Engineer: The target is beta-lactamase, with this sequence: MFKEGSPIAYDAPAELKKWPSLKGERQKDRGPPYMVYNGTLADCVRELMGKPIKGISLYDIMTKPQAAFDQTVLSPGDAAEIAMRKDFPKA

The starting binder is this nanobody: QVQLVESGGGVVQPGRSLRLSCAASGFTISSYYMGWYRQAPGKQRELVASIIEFFGITVYADSVKGRFTISRDNSKNTMYLQMNSLKPEDTAVYYCAKGRSWSPPDDGGVWGQGTQVTVSS

Co-folded model of the target and the binder:
Amino acid sequence: MFKEGSPIAYDAPAELKKWPSLKGERQKDRGPPYMVYNGTLADCVRELMGKPIKGISLYDIMTKPQAAFDQTVLSPGDAAEIAMRKDFPKA
Amino acid sequence: QVQLVESGGGVVQPGRSLRLSCAASGFTISSYYMGWYRQAPGKQRELVASIIEFFGITVYADSVKGRFTISRDNSKNTMYLQMNSLKPEDTAVYYCAKGRSWSPPDDGGVWGQGTQVTVSS
């Protein structure tokens, strides 16, 4: 959950990672997640938000905590909330 | 062929209600960002309400919160905007829009032709 009123550091480093899957479900014991894309947090959100909904739950964005949130792992739902913010930078 | 067709606009007095419809064809609305936008004369197009159904996310412009409600009927592949307590400031052409995926439309989104809403005495 994002802290209200706290700015997001959209230029922070981030990685988009994808988990190995079986029938569209994560298979953690089939290896670690692998990097699909790296860049800024905003870039990773945009990359993820462009992907089809099928299989979207296999993705996470890895980043560091900041004032707006404590998590180091952002889910696709977290990314969608970020993308819907009024201050989200357009590419 | 992807298409969005808005309907339900009209001329109404302040304080009244209208319901806009956006009939979608060529894609399934539940799989995409869907939004209502409006453009008043001399102003830039602005977001009114949007929905990403898969994540249960809805967003409203501050000027319409508590008065407008976005909804959908997936069996009819149609999105709605219920507009209550209409004000003259709501006068605009209203557009429905589909994002390329889960993101708001930038480049590559699909827009309807628009429906006029006029709120005046």

Analyst: All the structures and outcomes here are computed predictions about the binding interface, and none is measured.

Engineer: The first step is S31Y, numbering sequentially along each chain. The binder's Ser31, in CDR1, only grazes the target's Ile53. How does the variant fare against the starting design, our reference?

Analyst: It is predicted to fare worse. No reliable bound arrangement emerges for the variant, so there are no contacts to explain the loss. A tyrosine ring may simply be too bulky for the space beside Ile53.

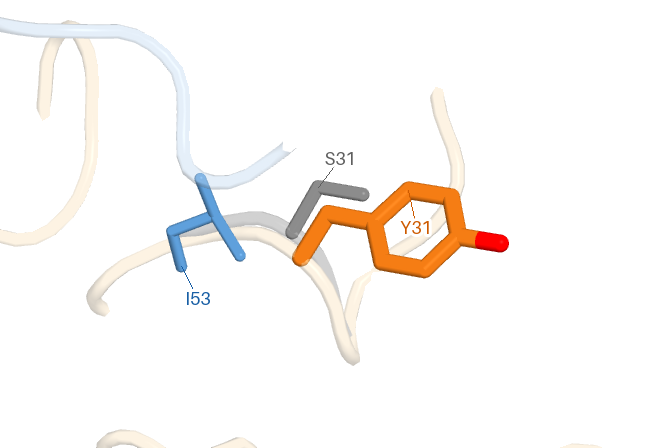
S31Y beside the target's Ile53, with the old side chain in gray, the new one in orange and target residues in blue. Throughout, dashed lines are the polar contacts of just the one model drawn; only those that persist from model to model count as bonds in the text.

Engineer: In CDR3, the binder's Ser101 rests on the target's Gly50 and hydrogen bonds to the backbone of Lys51. Does S101T favor binding or disfavor it?

Analyst: Neither, the prediction suggests, so the reference stays. Thr101 still lies against Gly50, and its hydrogen bond goes to the backbone of the target's Met49. One small hydroxyl side chain apparently stands in for another.

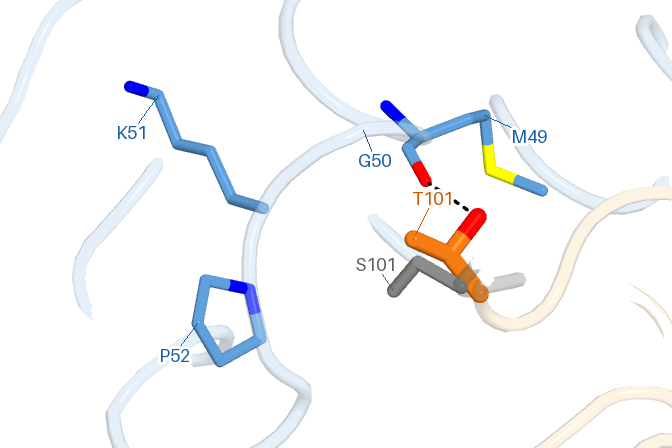
S101T with the target's Met49, Gly50, Lys51 and Pro52.

Engineer: S101G removes the serine side chain that sits by the target's Gly50 and Lys51. What does that do to binding?

Analyst: It impairs predicted binding, and serine stays. The variant cannot be placed on the target with confidence. Glycine offers less surface and gives the backbone more freedom, either of which could unsettle CDR3.

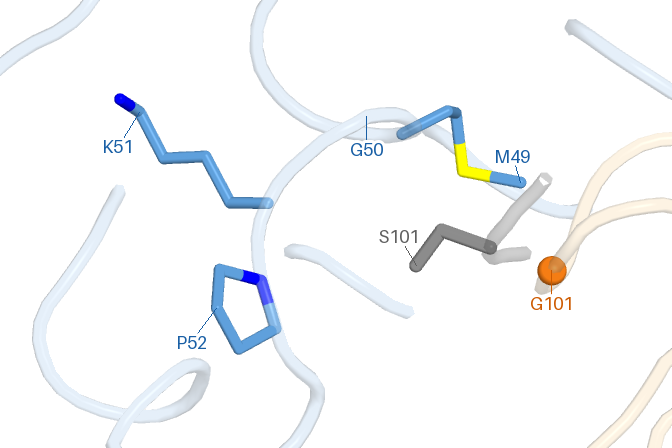
S101G near the target's Met49 through Pro52.

Engineer: The binder's Ile57, in CDR2, lies against Ala80, Glu81 and Met84 on a target helix. Say we engineer in I57T. Gain, loss or no real change?

Analyst: A predicted loss, so we keep isoleucine. How this variant would sit is uncertain. Threonine is branched like isoleucine but smaller and more polar, which probably makes it a poorer cover for the nonpolar Ala80 and Met84.

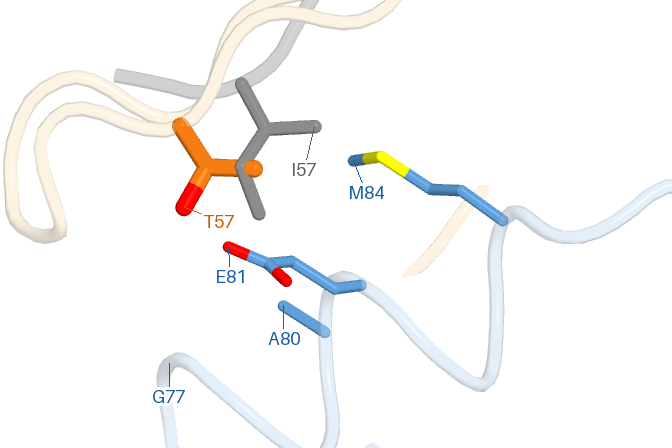
I57T facing the target's Gly77, Ala80, Glu81 and Met84.

Engineer: S101H puts a ring where the binder's serine meets the target's Gly50 and the Lys51 backbone. How does it compare with the reference?

Analyst: It fares better in the prediction and becomes the reference. His101 leans on Pro52 in the target's loop. Flat rings often pack well against proline, and that plausibly gives histidine a foothold that serine, threonine and glycine are too small to supply.

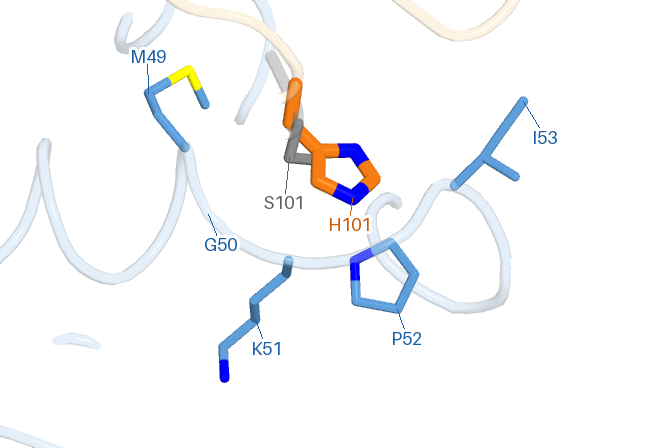
S101H alongside the target's Met49 through Ile53.

Engineer: The binder's Tyr33, in CDR1, contacts the target's Met84. Does Y33V favor binding or disfavor it?

Analyst: It strongly disfavors modelled binding, and tyrosine stays. There is no dependable picture of the complex. Aromatic rings make good partners for methionine, and valine is probably too short to reach Met84 from here.

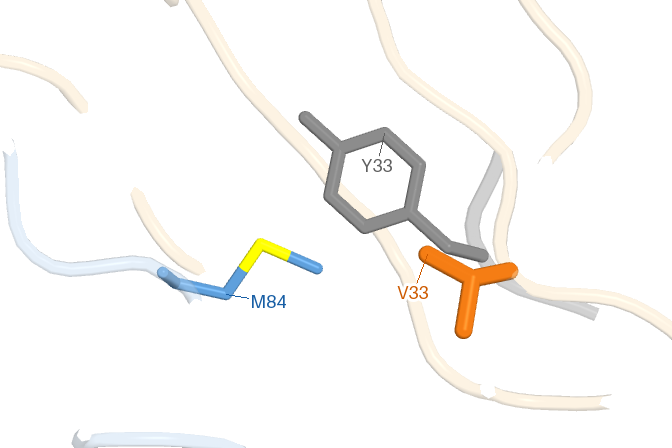
Y33V next to the target's Met84.

Engineer: In the current reference, the binder's Ile57 touches the target's Glu81 and Met84. Explain what I57L does to binding.

Analyst: It enhances predicted binding and joins His101 in the reference. Leu57 covers Ala80 as well as Glu81 and Met84. Elsewhere, the binder's His101 picks up the target's Gly50, while its Pro104 eases off Met84. Leucine and isoleucine are the same size, so the benefit likely comes from shape, with a branch farther from the backbone fitting this helix better.

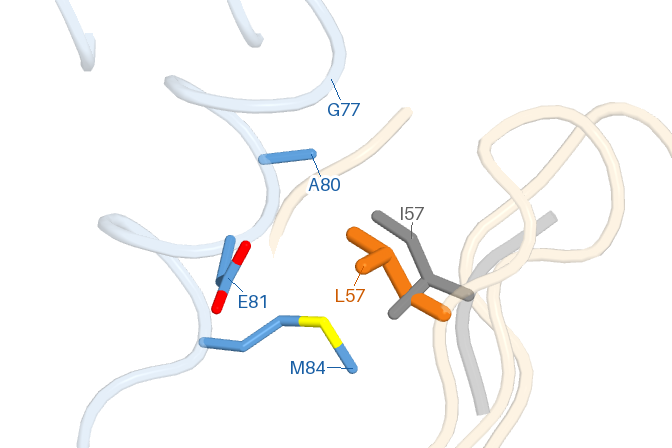
I57L with the target's Gly77, Ala80, Glu81 and Met84.

Engineer: The binder's Pro104, in CDR3, now just brushes the target's Ala83 and Met84. If we introduce P104W, is that a gain, a loss or no real change?

Analyst: A large computed loss, so proline remains. The variant finds no convincing position on the target. Tryptophan may crowd the helix, or CDR3 may need proline's rigidity to hold its shape, and this mutation cannot separate the two.

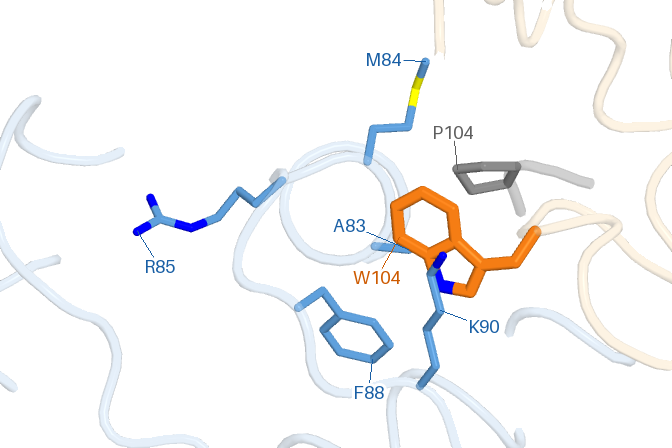
P104W with the target's Ala83, Met84, Arg85, Phe88 and Lys90.

Engineer: The binder's Phe55, in CDR2, lies across Pro76, Gly77 and Ala80 of the target helix. How does F55Y fare against the reference?

Analyst: Far worse, by the prediction, and phenylalanine stays. The bound arrangement is unresolved, but the only chemical addition is a hydroxyl. The ring may fit so closely against this nonpolar patch that the hydroxyl clashes or is buried without a hydrogen bond partner.

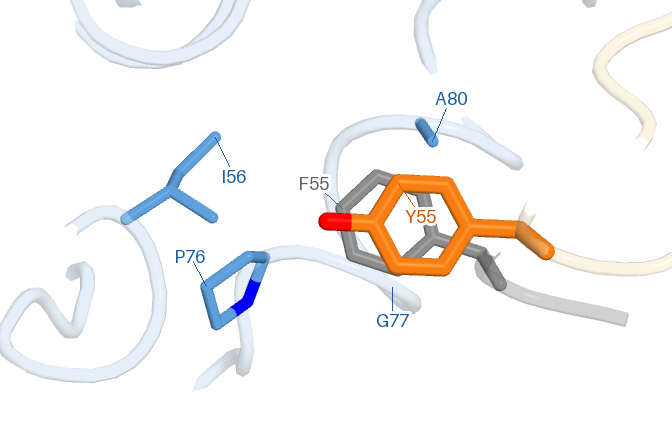
F55Y beside the target's Ile56, Pro76, Gly77 and Ala80.

Engineer: Also in CDR2, the binder's Ile52 presses against the target's Met84. Does I52E help binding or hinder it?

Analyst: It is expected to hinder it severely, so the reference is unchanged. No trustworthy complex is predicted. A likely reason is that glutamate brings a charge into a hydrophobic contact, where it would have to shed water with little in return.

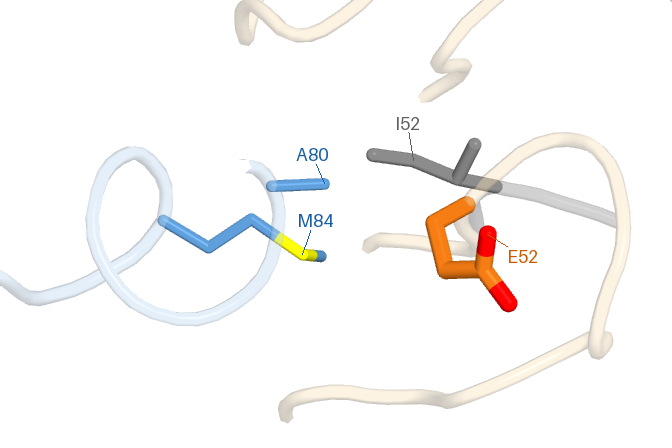
I52E, with the variant laid onto the earlier design's pose, near the target's Ala80 and Met84.

Engineer: The binder's Ser103, in CDR3, makes only glancing contact with the target's Met49 and Ala83. What does S103M do to binding?

Analyst: It strengthens predicted binding and is carried into the reference. Met103 nestles against the target's Met49, Ala83 and Phe88. Its long, flexible, nonpolar side chain seems to fill a space between the two helices that serine leaves mostly empty.

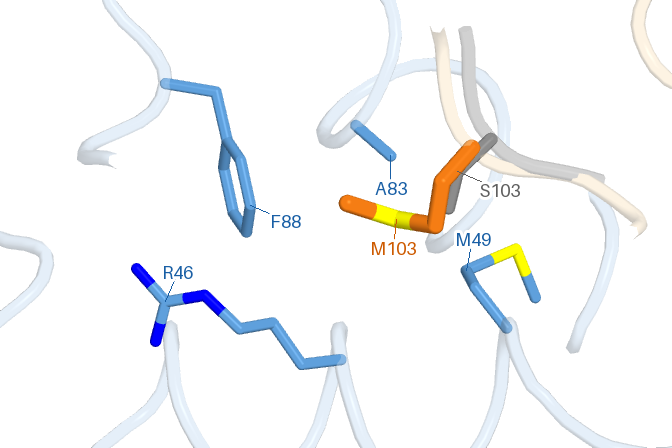
S103M among the target's Arg46, Met49, Ala83 and Phe88.

Engineer: The binder's Leu57 spans the target's Ala80, Glu81 and Met84. Say we make L57V. Gain, loss or no real change?

Analyst: A large predicted loss, and leucine stays. Val57 retains Glu81 and Met84 but loses Ala80, although the binder's Phe55 gains a contact with the target's Ile56. Valine is nonpolar, so taken with threonine's result, this suggests that the position needs reach as well as hydrophobicity.

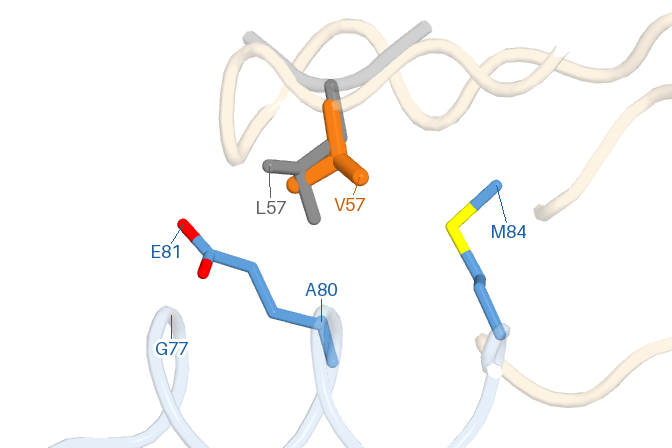
L57V facing the target's Gly77, Ala80, Glu81 and Met84.

Engineer: M103G removes the binder side chain that meets the target's Met49, Ala83 and Phe88. How does that variant fare?

Analyst: It is predicted to fare far worse, so methionine stays. Gly103 hardly reaches Met49 and loses the other two. New contacts do appear: a salt bridge from the binder's framework Asp62 to the target's Lys86, a hydrogen bond from His101 to the target's Gly50 backbone, and packing of the binder's Trp102 against the target's Leu48. They apparently cannot offset the emptied space and a looser loop.

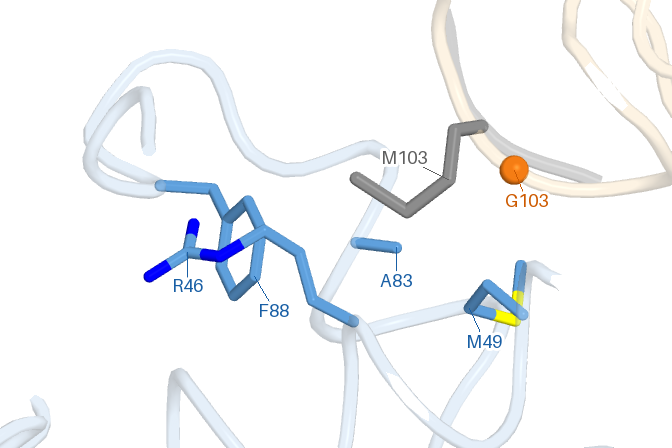
M103G with the target's Arg46, Met49, Ala83 and Phe88.

Engineer: M103F puts a ring where that methionine contacts the target's Met49, Ala83 and Phe88. Does it favor binding or disfavor it?

Analyst: It disfavors computed binding, and the reference holds. Phe103 touches the target's Arg46, Met49 and Ala83 but misses Phe88, and the binder's Trp102 loses its backbone hydrogen bond with Met49. The rigid ring probably nudges the loop out of place, whereas methionine can bend to fit.

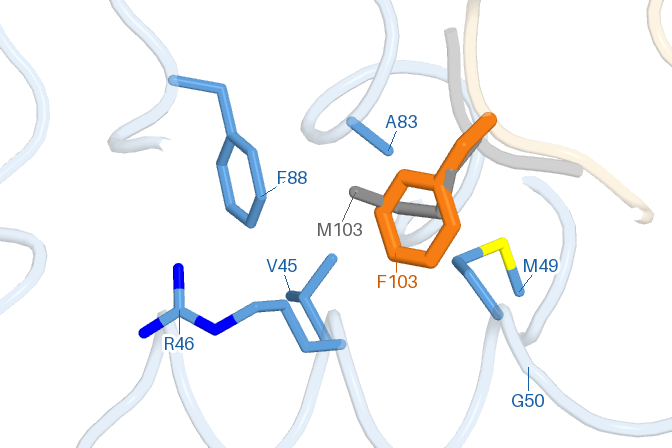
M103F among the target's Val45, Arg46, Met49, Gly50, Ala83 and Phe88.

Engineer: The binder's Trp102, in CDR3, lies against the target's Met49, Ile53 and Ile56. It hydrogen bonds backbone to backbone with Met49, and also to the Lys51 backbone. What does W102L do to binding?

Analyst: It enhances modelled binding and becomes the reference. Leu102 keeps the Met49 hydrogen bond and the packing with Met49 and Ile53, while giving up Ile56 and the Lys51 bond. Its own contacts therefore don't explain the gain. The binder's Met103 now also reaches the target's Arg46, so a smaller neighbor may let the loop settle better.

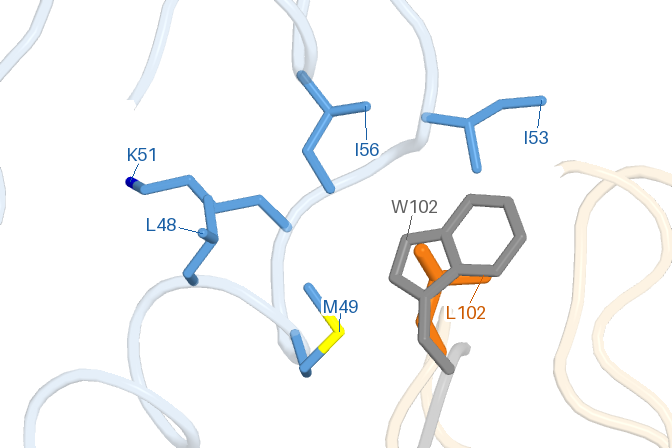
W102L beside the target's Leu48, Met49, Lys51, Ile53 and Ile56.

Engineer: Suppose we engineer in F55I, replacing the binder's ring over the target's Pro76, Gly77 and Ala80. Gain, loss or no real change?

Analyst: A large loss in predicted binding, so phenylalanine stays. Ile55 contacts only Gly77. Glycine leaves a shallow spot on a helix, and a broad, flat ring can probably span it in a way that branched isoleucine cannot. Given the tyrosine result, that ring seems best left without a polar tip.

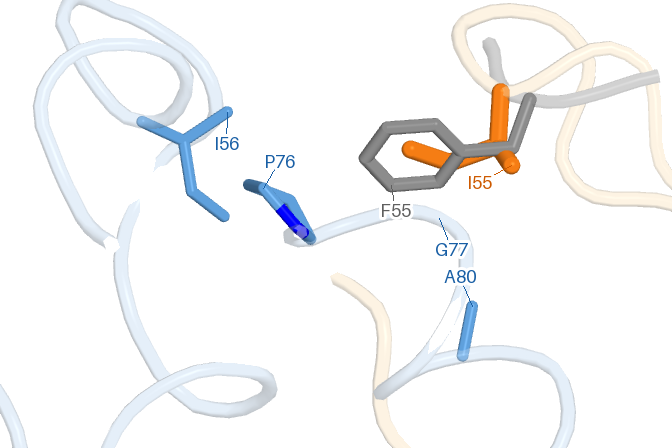
F55I with the target's Ile56, Pro76, Gly77 and Ala80.

Engineer: Which design ranks best overall?

Analyst: The one carrying I57L, S101H, W102L and S103M. Its interface is confidently modelled, and it is predicted to bind far better than the start. Its sequence is: QVQLVESGGGVVQPGRSLRLSCAASGFTISSYYMGWYRQAPGKQRELVASIIEFFGLTVYADSVKGRFTISRDNSKNTMYLQMNSLKPEDTAVYYCAKGRHLMPPDDGGVWGQGTQVTVSS

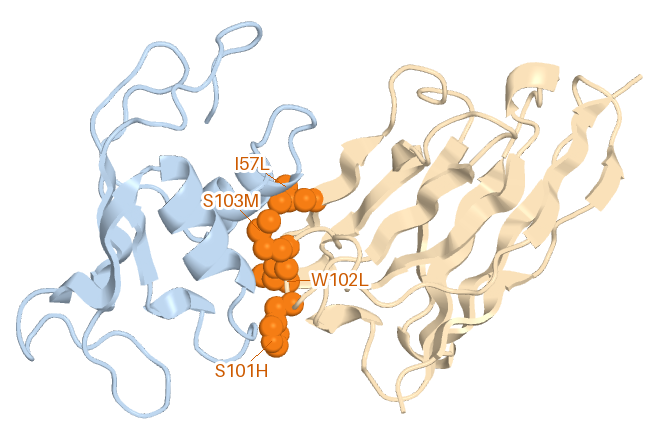
The whole final complex, with the target in pale blue, the binder in pale orange and the side chains that differ from the start as orange spheres.

Engineer: What does this target want from a binder?

Analyst: The predictions favor closely fitted, mostly nonpolar packing on two neighboring surfaces. Along the target helix from Pro76 to Met84, they prefer phenylalanine at binder position 55 and leucine at 57, with the binder's Tyr33 and Ile52 gathered around Met84. The binder's Val59 also touches Met84, though no mutation tests it.

Around the target's Met49 to Ile53, they favor histidine at binder position 101 against Pro52, leucine at 102 with its backbone bonded to Met49, and a flexible methionine at 103 extending toward the target's Arg46 and Phe88.

They disfavor extra bulk at binder positions 31 and 104, a charge like glutamate's at 52, and either an added hydroxyl or loss of the ring at 55. They also count against shorter side chains at 33 and 57, glycine at 101 or 103, and a rigid ring in place of methionine at 103.